The binding site on bS6, a bacterial small ribosomal subunit protein, poses a problem of mixed chemistry. Its strands and loops place aromatic and aliphatic side chains among charged ones, so a binder has to cover greasy surface without stranding polar groups away from water. The binder here is a helical minibinder of 87 residues. All structures and outcomes below are computed predictions, untested by experiment.

Target sequence: MRSYELMIIHRPELAEADVRTAVGQAEQALKANGAEITNTEFWGKRRFAYEIDHLNEGYYSVLAFNAEGGASDQVERALSISDAVVRHKVIRMDNRKRVPSA

Starting binder: HSERELRELIRRSRRELRRLQKYTTPRAIHFIKVFRAVLNALERELPSSETEVYRIVKAVSRQYGMSPAHAVQLFLLILRVYDAVMQ

Backbone model:
Amino acid sequence: MRSYELMIIHRPELAEADVRTAVGQAEQALKANGAEITNTEFWGKRRFAYEIDHLNEGYYSVLAFNAEGGASDQVERALSISDAVVRHKVIRMDNRKRVPSA
Amino acid sequence: HSERELRELIRRSRRELRRLQKYTTPRAIHFIKVFRAVLNALERELPSSETEVYRIVKAVSRQYGMSPAHAVQLFLLILRVYDAVMQ
């Protein structure tokens, strides 16, 4: 079992309630694929410091979870085809497991 | 990531940083300062994985008081540059 972080950026023109619903749906989909959610951060609408490359605004969310490999595959596919999602990224974190004493 | 790929990432990210220097608002100046500090740290540490890059970005961003959301933005910007290098 490994630790992961799923980063999601939703379009800024969406209503905040709709973004929160979408993040909750992503949470439930991770759980349905065997993930244990350890933390959910919803940072609301954020802007870059300036207007370059149109990366300046969106709703930023991070879902931390523990899972076996492949648990995020279905969620990642759904996010890739969603018109509501600007970007997503899953990062495998180094896992500091509490190891039982031998 | 090979050391060569990381050095190319840093080089292209520094080019991007130079383009940003035309922006003179306090937020832009702060972002540029943190971006430069992150690139300096990446060049010193030569991390071998995206996880280690992310950890460096978070640590430096926190040191400079950058919000967690902006730290994620910076990380994703660096990854966009990395994806371009790999093509």

Every substitution is in the binder, and each mutant is compared with its parent, the best design up to that point.

## Mutant 1

Ala69Ser is predicted to bind about as well as the parent. On helix 4, serine keeps alanine's contact with target Trp43 and adds a hydrogen bond to target Arg46. That bond may only repay the cost of desolvating the hydroxyl. Alanine stays.

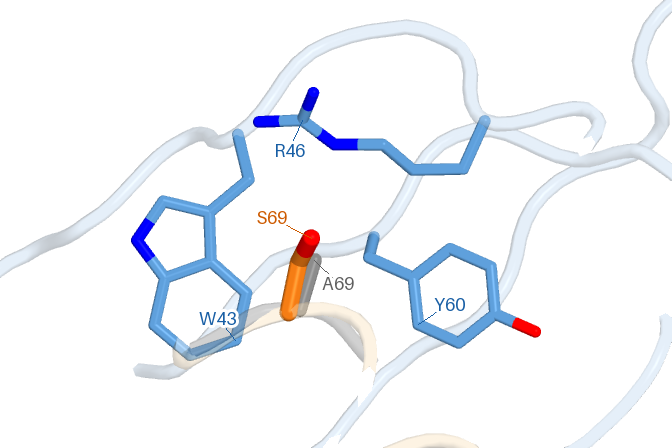
Ala69Ser, with the old side chain gray, the new one orange, and target Trp43, Arg46 and Tyr60 blue. These views use one predicted model apiece and draw its polar contacts as dashes; the discussion ignores those that don't recur across predictions.

## Mutant 2

Leu20Ala has a neutral predicted effect and is not kept. Leucine on helix 1 lies against target Tyr50 and Ile52, while alanine reaches only Tyr50. The contact with Ile52 therefore seems to contribute little.

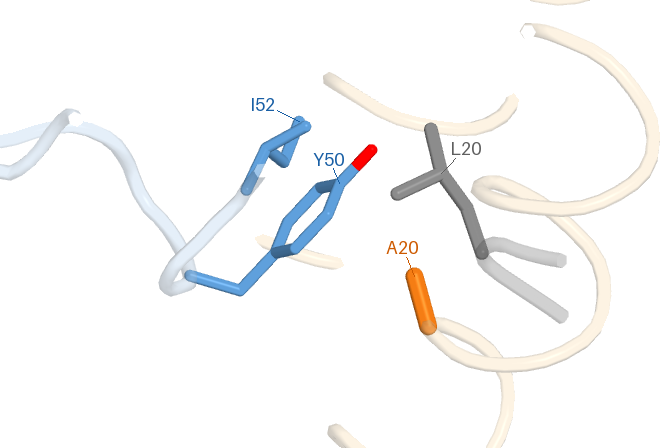
Leu20Ala beside target Tyr50 and Ile52.

## Mutant 3

With Ala28Gln, predicted binding is essentially unchanged. The helix 2 alanine has no consistent partner, and glutamine only grazes target Ala49. The binder shifts: its Phe31 meets target Ala49 and its Ala69 meets target Tyr60, but its Arg27 approaches the like-charged target Arg47 and its Leu76 loses a backbone hydrogen bond to target Arg87. These changes may cancel, and the parent stands.

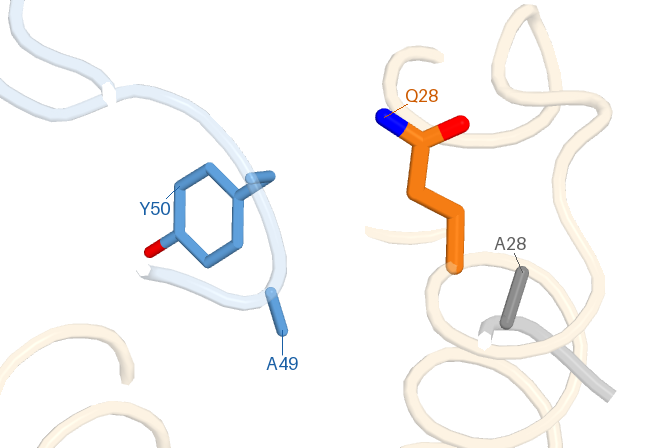
Ala28Gln near target Ala49 and Tyr50.

## Mutant 4

Ala69Gly is expected neither to help nor to hurt. Removing the methyl group nearly abolishes contact with target Trp43, while binder Arg55 gains a hydrogen bond to the backbone of target Met93. Small residues appear interchangeable here, and alanine remains.

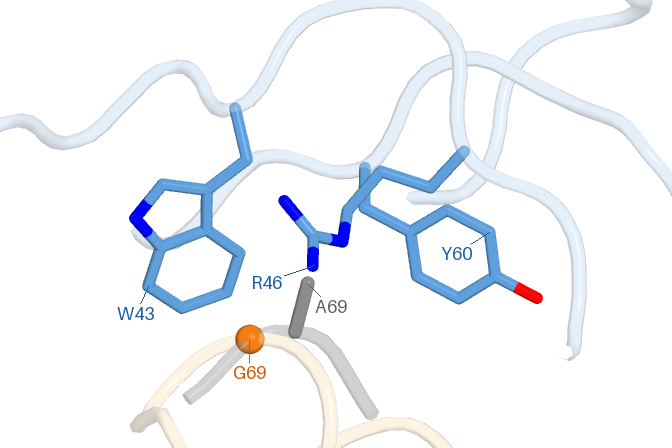
Ala69Gly with target Trp43, Arg46 and Tyr60.

## Mutant 5

Glu50Phe + Arg55Lys + Gln73Trp + Arg80Gly gives a large predicted loss and is dropped. In the parent, Glu50 and Arg55 on helix 3 form salt bridges with target Lys89 and Asp94, respectively. On helix 4, Gln73 rests on target Phe48 and Tyr60, and Arg80 on target Leu55. The mutant cannot be placed reliably, so its contacts are unknown. A lost charge pair or an oversized tryptophan could contribute, but neither is tested alone.

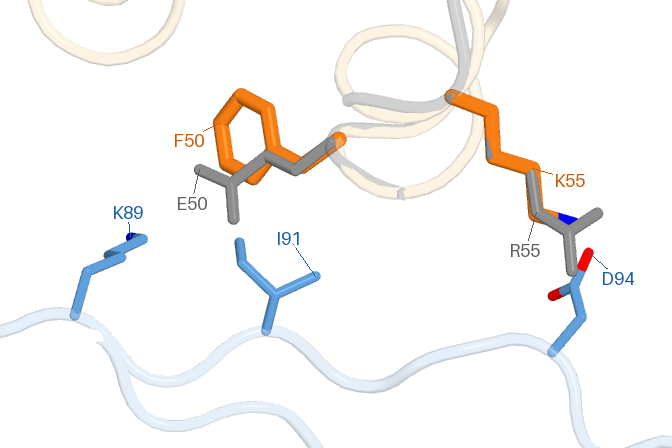
Glu50Phe + Arg55Lys, overlaid on the parent's pose, with target Lys89, Ile91 and Asp94.

## Mutant 6

Arg55Asn leaves predicted binding about level. The salt bridge to target Asp94 gives way to a glancing contact with target Met93. Water competes well for charged groups, which may explain why this pair seems dispensable. The parent is retained.

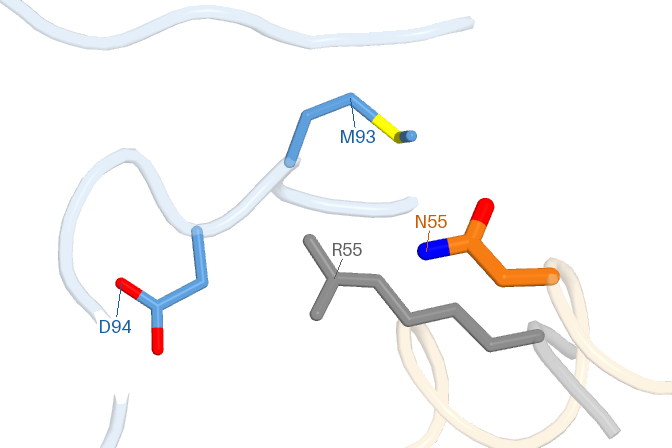
Arg55Asn near target Met93 and Asp94.

## Mutant 7

The predicted effect of Pro68Met is negligible. Proline on helix 4 only brushes target Trp43, whereas methionine settles against it. Ordering a flexible side chain may offset the added packing, and proline stays.

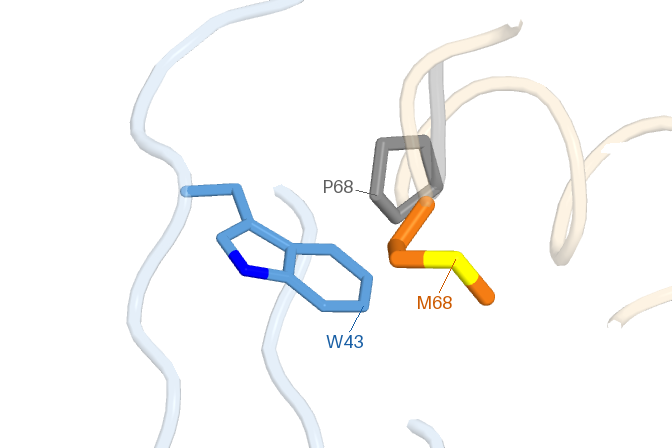
Pro68Met next to target Trp43.

## Mutant 8

Leu76Met makes no appreciable difference to predicted binding and is set aside. Both residues reach from helix 4 to target Ile9. Methionine packs against target Arg87 in place of leucine's backbone hydrogen bond, and binder Val72 loses contact with target Met7. Either nonpolar chain apparently serves.

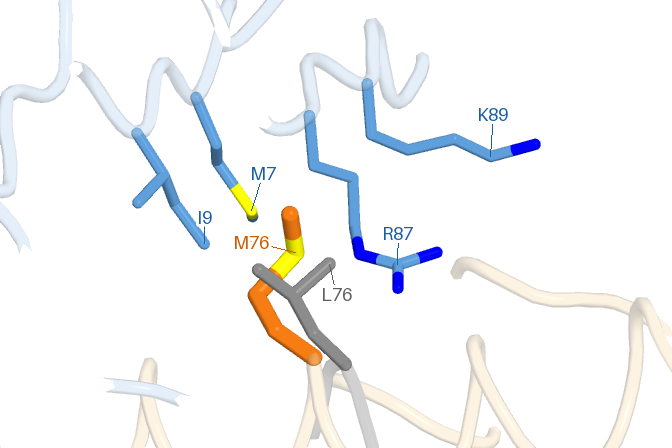
Leu76Met among target Met7, Ile9, Arg87 and Lys89.

## Mutant 9

Phe31Trp is predicted to bind much like the parent. Either ring on helix 2 covers target Phe48 and Tyr50, so the larger one finds no new partner. Binder Arg27 gains a hydrogen bond to the backbone of target Arg47, without evident benefit. Phenylalanine remains.

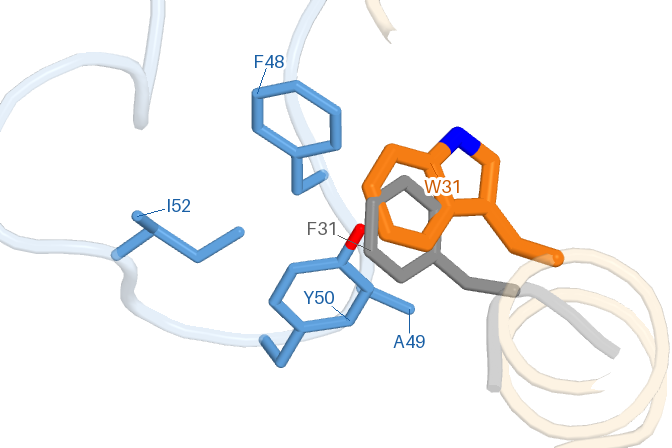
Phe31Trp with target Phe48, Ala49, Tyr50 and Ile52.

## Mutant 10

With Phe31Ile + His70Glu + Gln73Leu + Leu76Tyr, the modelled interface deteriorates sharply. The parent's His70 has no stable contact, but its Phe31 and Gln73 together cover target Phe48, Tyr50 and Tyr60, and its Leu76 sits on target Ile9. No trustworthy pose emerges for the mutant. Reshaping several packing residues at once plausibly spoils the fit, though the blame cannot be assigned. The set is discarded.

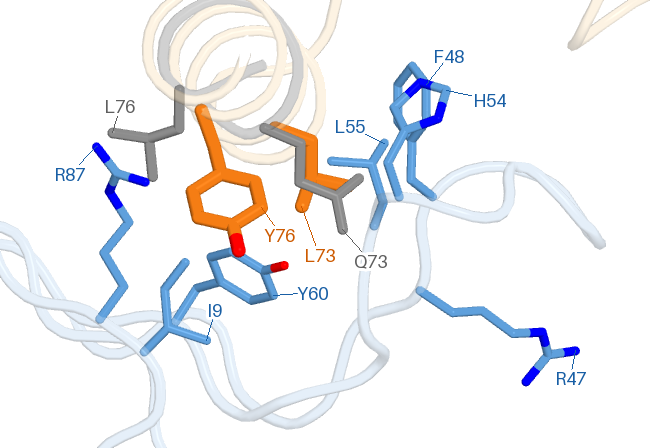
Leu76Tyr + Gln73Leu with target Ile9, Arg47, Phe48, His54, Leu55, Tyr60 and Arg87.

## Mutant 11

Arg80Glu is predicted to bind far better and becomes the parent. Arginine on helix 4 touches target Leu55, while glutamate lies against target Arg87 and forms a salt bridge with it. Elsewhere, binder Phe31 gains target Ala49, and binder Arg27 presses against the like-charged target Arg47. The binder loses hydrogen bonds from Tyr54 to target Glu5 and from the Leu76 backbone to target Arg87, along with Gln73's contact with target Tyr60. Charge pairing probably helps in this background, although the wider rearrangement may also matter.

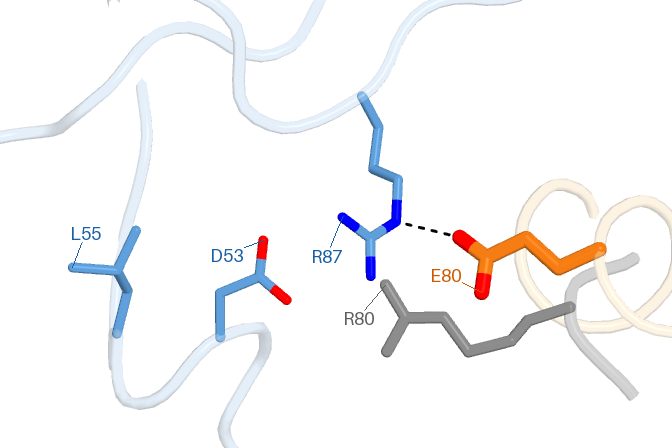
Arg80Glu with target Asp53, Leu55 and Arg87.

## Mutant 12

Lys58Asp + Pro68Leu + Ala69Tyr + Val72Leu is expected to hurt and is not kept. On helix 3, Asp58 pairs with target Arg98, where lysine has no lasting partner. The other positions keep their contacts around target Trp43: Leu68 adds target Arg98 and Pro100, Tyr69 adds a hydrogen bond to target Arg46, and Leu72 adds target Met7. These contacts do not explain the loss, though crowding is one possibility.

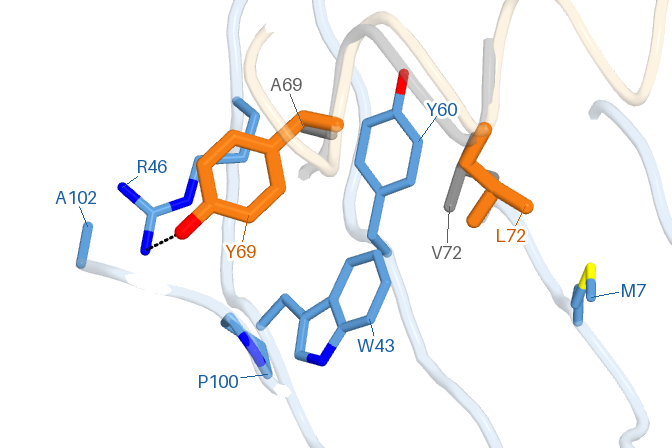
Ala69Tyr + Val72Leu with target Met7, Trp43, Arg46, Tyr60, Pro100 and Ala102.

## Mutant 13

Leu79Ser brings a predicted gain and is carried forward. Leucine on helix 4 simply leans on target Lys89, whereas serine keeps the contact and adds a hydrogen bond. A small hydroxyl probably suits this charged neighbour better than a branched hydrocarbon. Binder Phe75 now also reaches that lysine, and binder Tyr54 recovers its bond to target Glu5, while binder Thr51 loses touch with target Asp94.

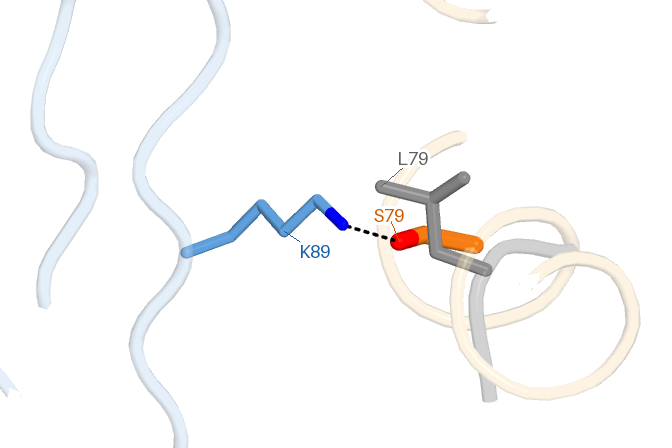
Leu79Ser beside target Lys89.

## Mutant 14

With His1Met + Glu3Arg + Arg27Ala + Glu80Arg, the modelled interface improves, giving a new parent. Binder positions 1 and 3 make no persistent contact before or after. On helix 2, Arg27 lies against target Arg47 and Ala49, while alanine only skims Ala49. Restoring Arg80 replaces the salt bridge to target Arg87 with a like-charge contact. Binder Thr51 regains target Asp94, and binder Leu77 meets target Tyr50. Relief of repulsion at position 27 may outweigh a cost at 80, but no mutant isolates it.

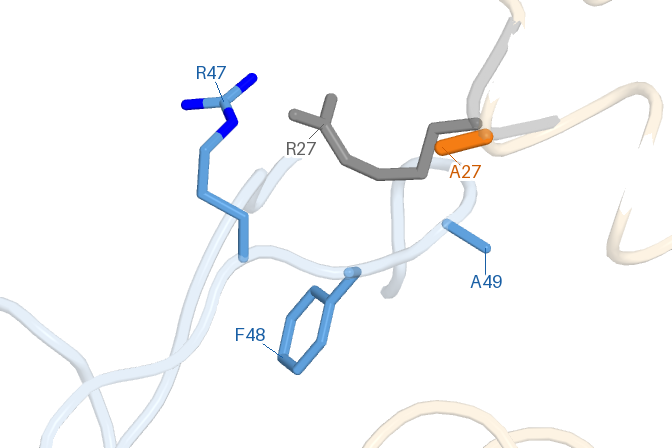
Arg27Ala with target Arg47, Phe48 and Ala49.

## Mutant 15

The predicted effect of Val72Ile + Phe75Lys + Leu77Gly + Ser79Thr, all on helix 4, is negative, so the parent stands. Ile72 keeps valine's partners. Phe75 spans target Met7, Lys89 and Ile91, but lysine retains only Met7. Gly77 gives up target Tyr50, and Thr79 touches target Lys89 without serine's hydrogen bond. Helix 3 also loses contacts with target Glu5, Ile91 and Arg92. A charge on nonpolar surface, a helix-loosening glycine and the missing bond are all plausible causes.

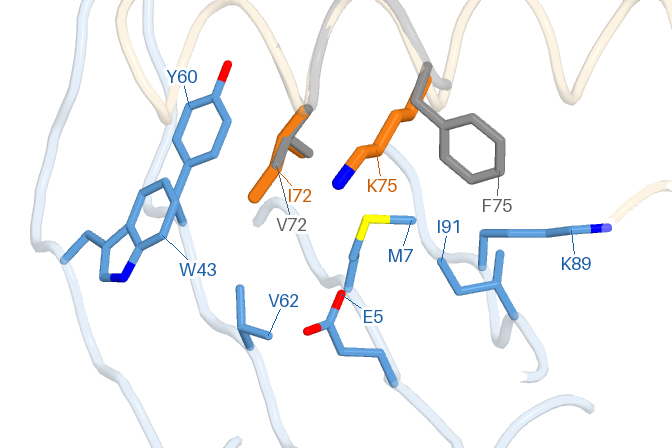
Val72Ile + Phe75Lys with target Glu5, Met7, Trp43, Tyr60, Val62, Lys89 and Ile91.

## Mutant 16

Arg55Asn, in this newer background, is again predicted to be neutral and is not kept. Arginine now has no regular partner, and asparagine makes only faint contact with target Asp94. Binder Gln73 loses its packing against target Ala49 at no apparent cost.

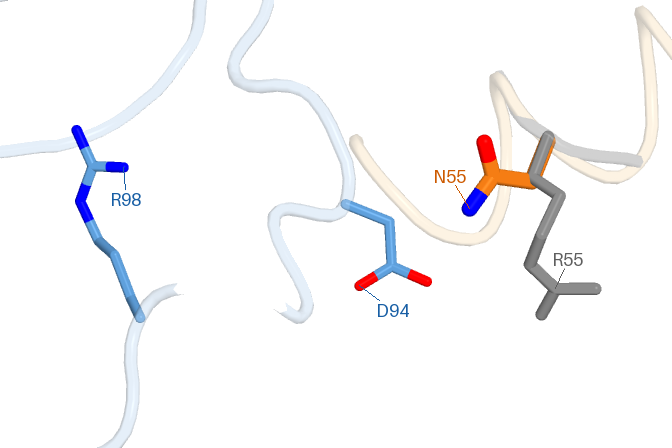
Arg55Asn near target Asp94 and Arg98.

## What the target wants

The best design overall is mutant 14, predicted to bind far better than the start, with a confidently modelled interface. It differs from the start by His1Met + Glu3Arg + Arg27Ala + Leu79Ser, since position 80 returns to arginine.

Final binder: MSRRELRELIRRSRRELRRLQKYTTPAAIHFIKVFRAVLNALERELPSSETEVYRIVKAVSRQYGMSPAHAVQLFLLISRVYDAVMQ

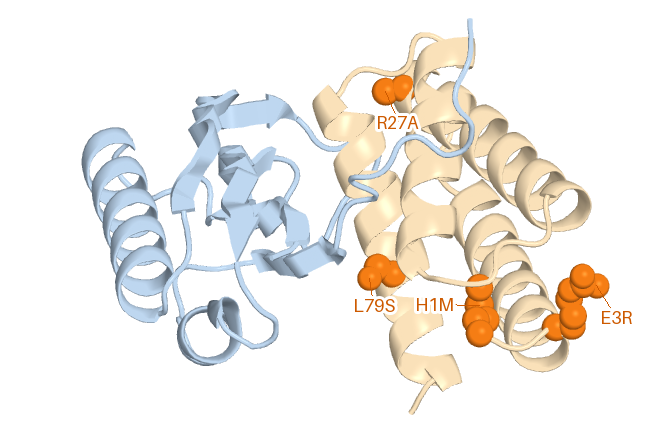
The final complex, with the target pale blue, the binder pale orange, and side chains that differ from the start as orange spheres.

The predictions favor an interface carried by binder helix 4: a small residue at 69 against target Trp43, and nonpolar side chains at 72, 75 and 76 over target Met7, Ile9, Tyr60 and Ile91. Binder His70 and Gln73 hydrogen-bond to the target backbone at Arg47, Ala49 and Tyr50, and an aromatic ring at binder position 31 covers that tyrosine.

Around target Lys89, the predictions favor polar partners, most clearly serine at binder position 79, accompanied by the acidic Glu50 and Asp83. Binder Thr51 and Tyr54 add hydrogen bonds to the target's Arg92 backbone and Glu5, though neither is varied. Glutamate at binder position 80 is favored as a single substitution, yet the best design does without it. A small, uncharged residue at binder position 27 probably suits target Arg47.

Extra bulk at binder position 31 or 68 and a salt bridge from 55 offer little predicted benefit. The changes to avoid, on the evidence of combined substitutions only, are enlarging several residues around target Trp43 at once, putting a charge in place of binder Phe75, and replacing binder Glu50 or Gln73 with hydrophobic side chains.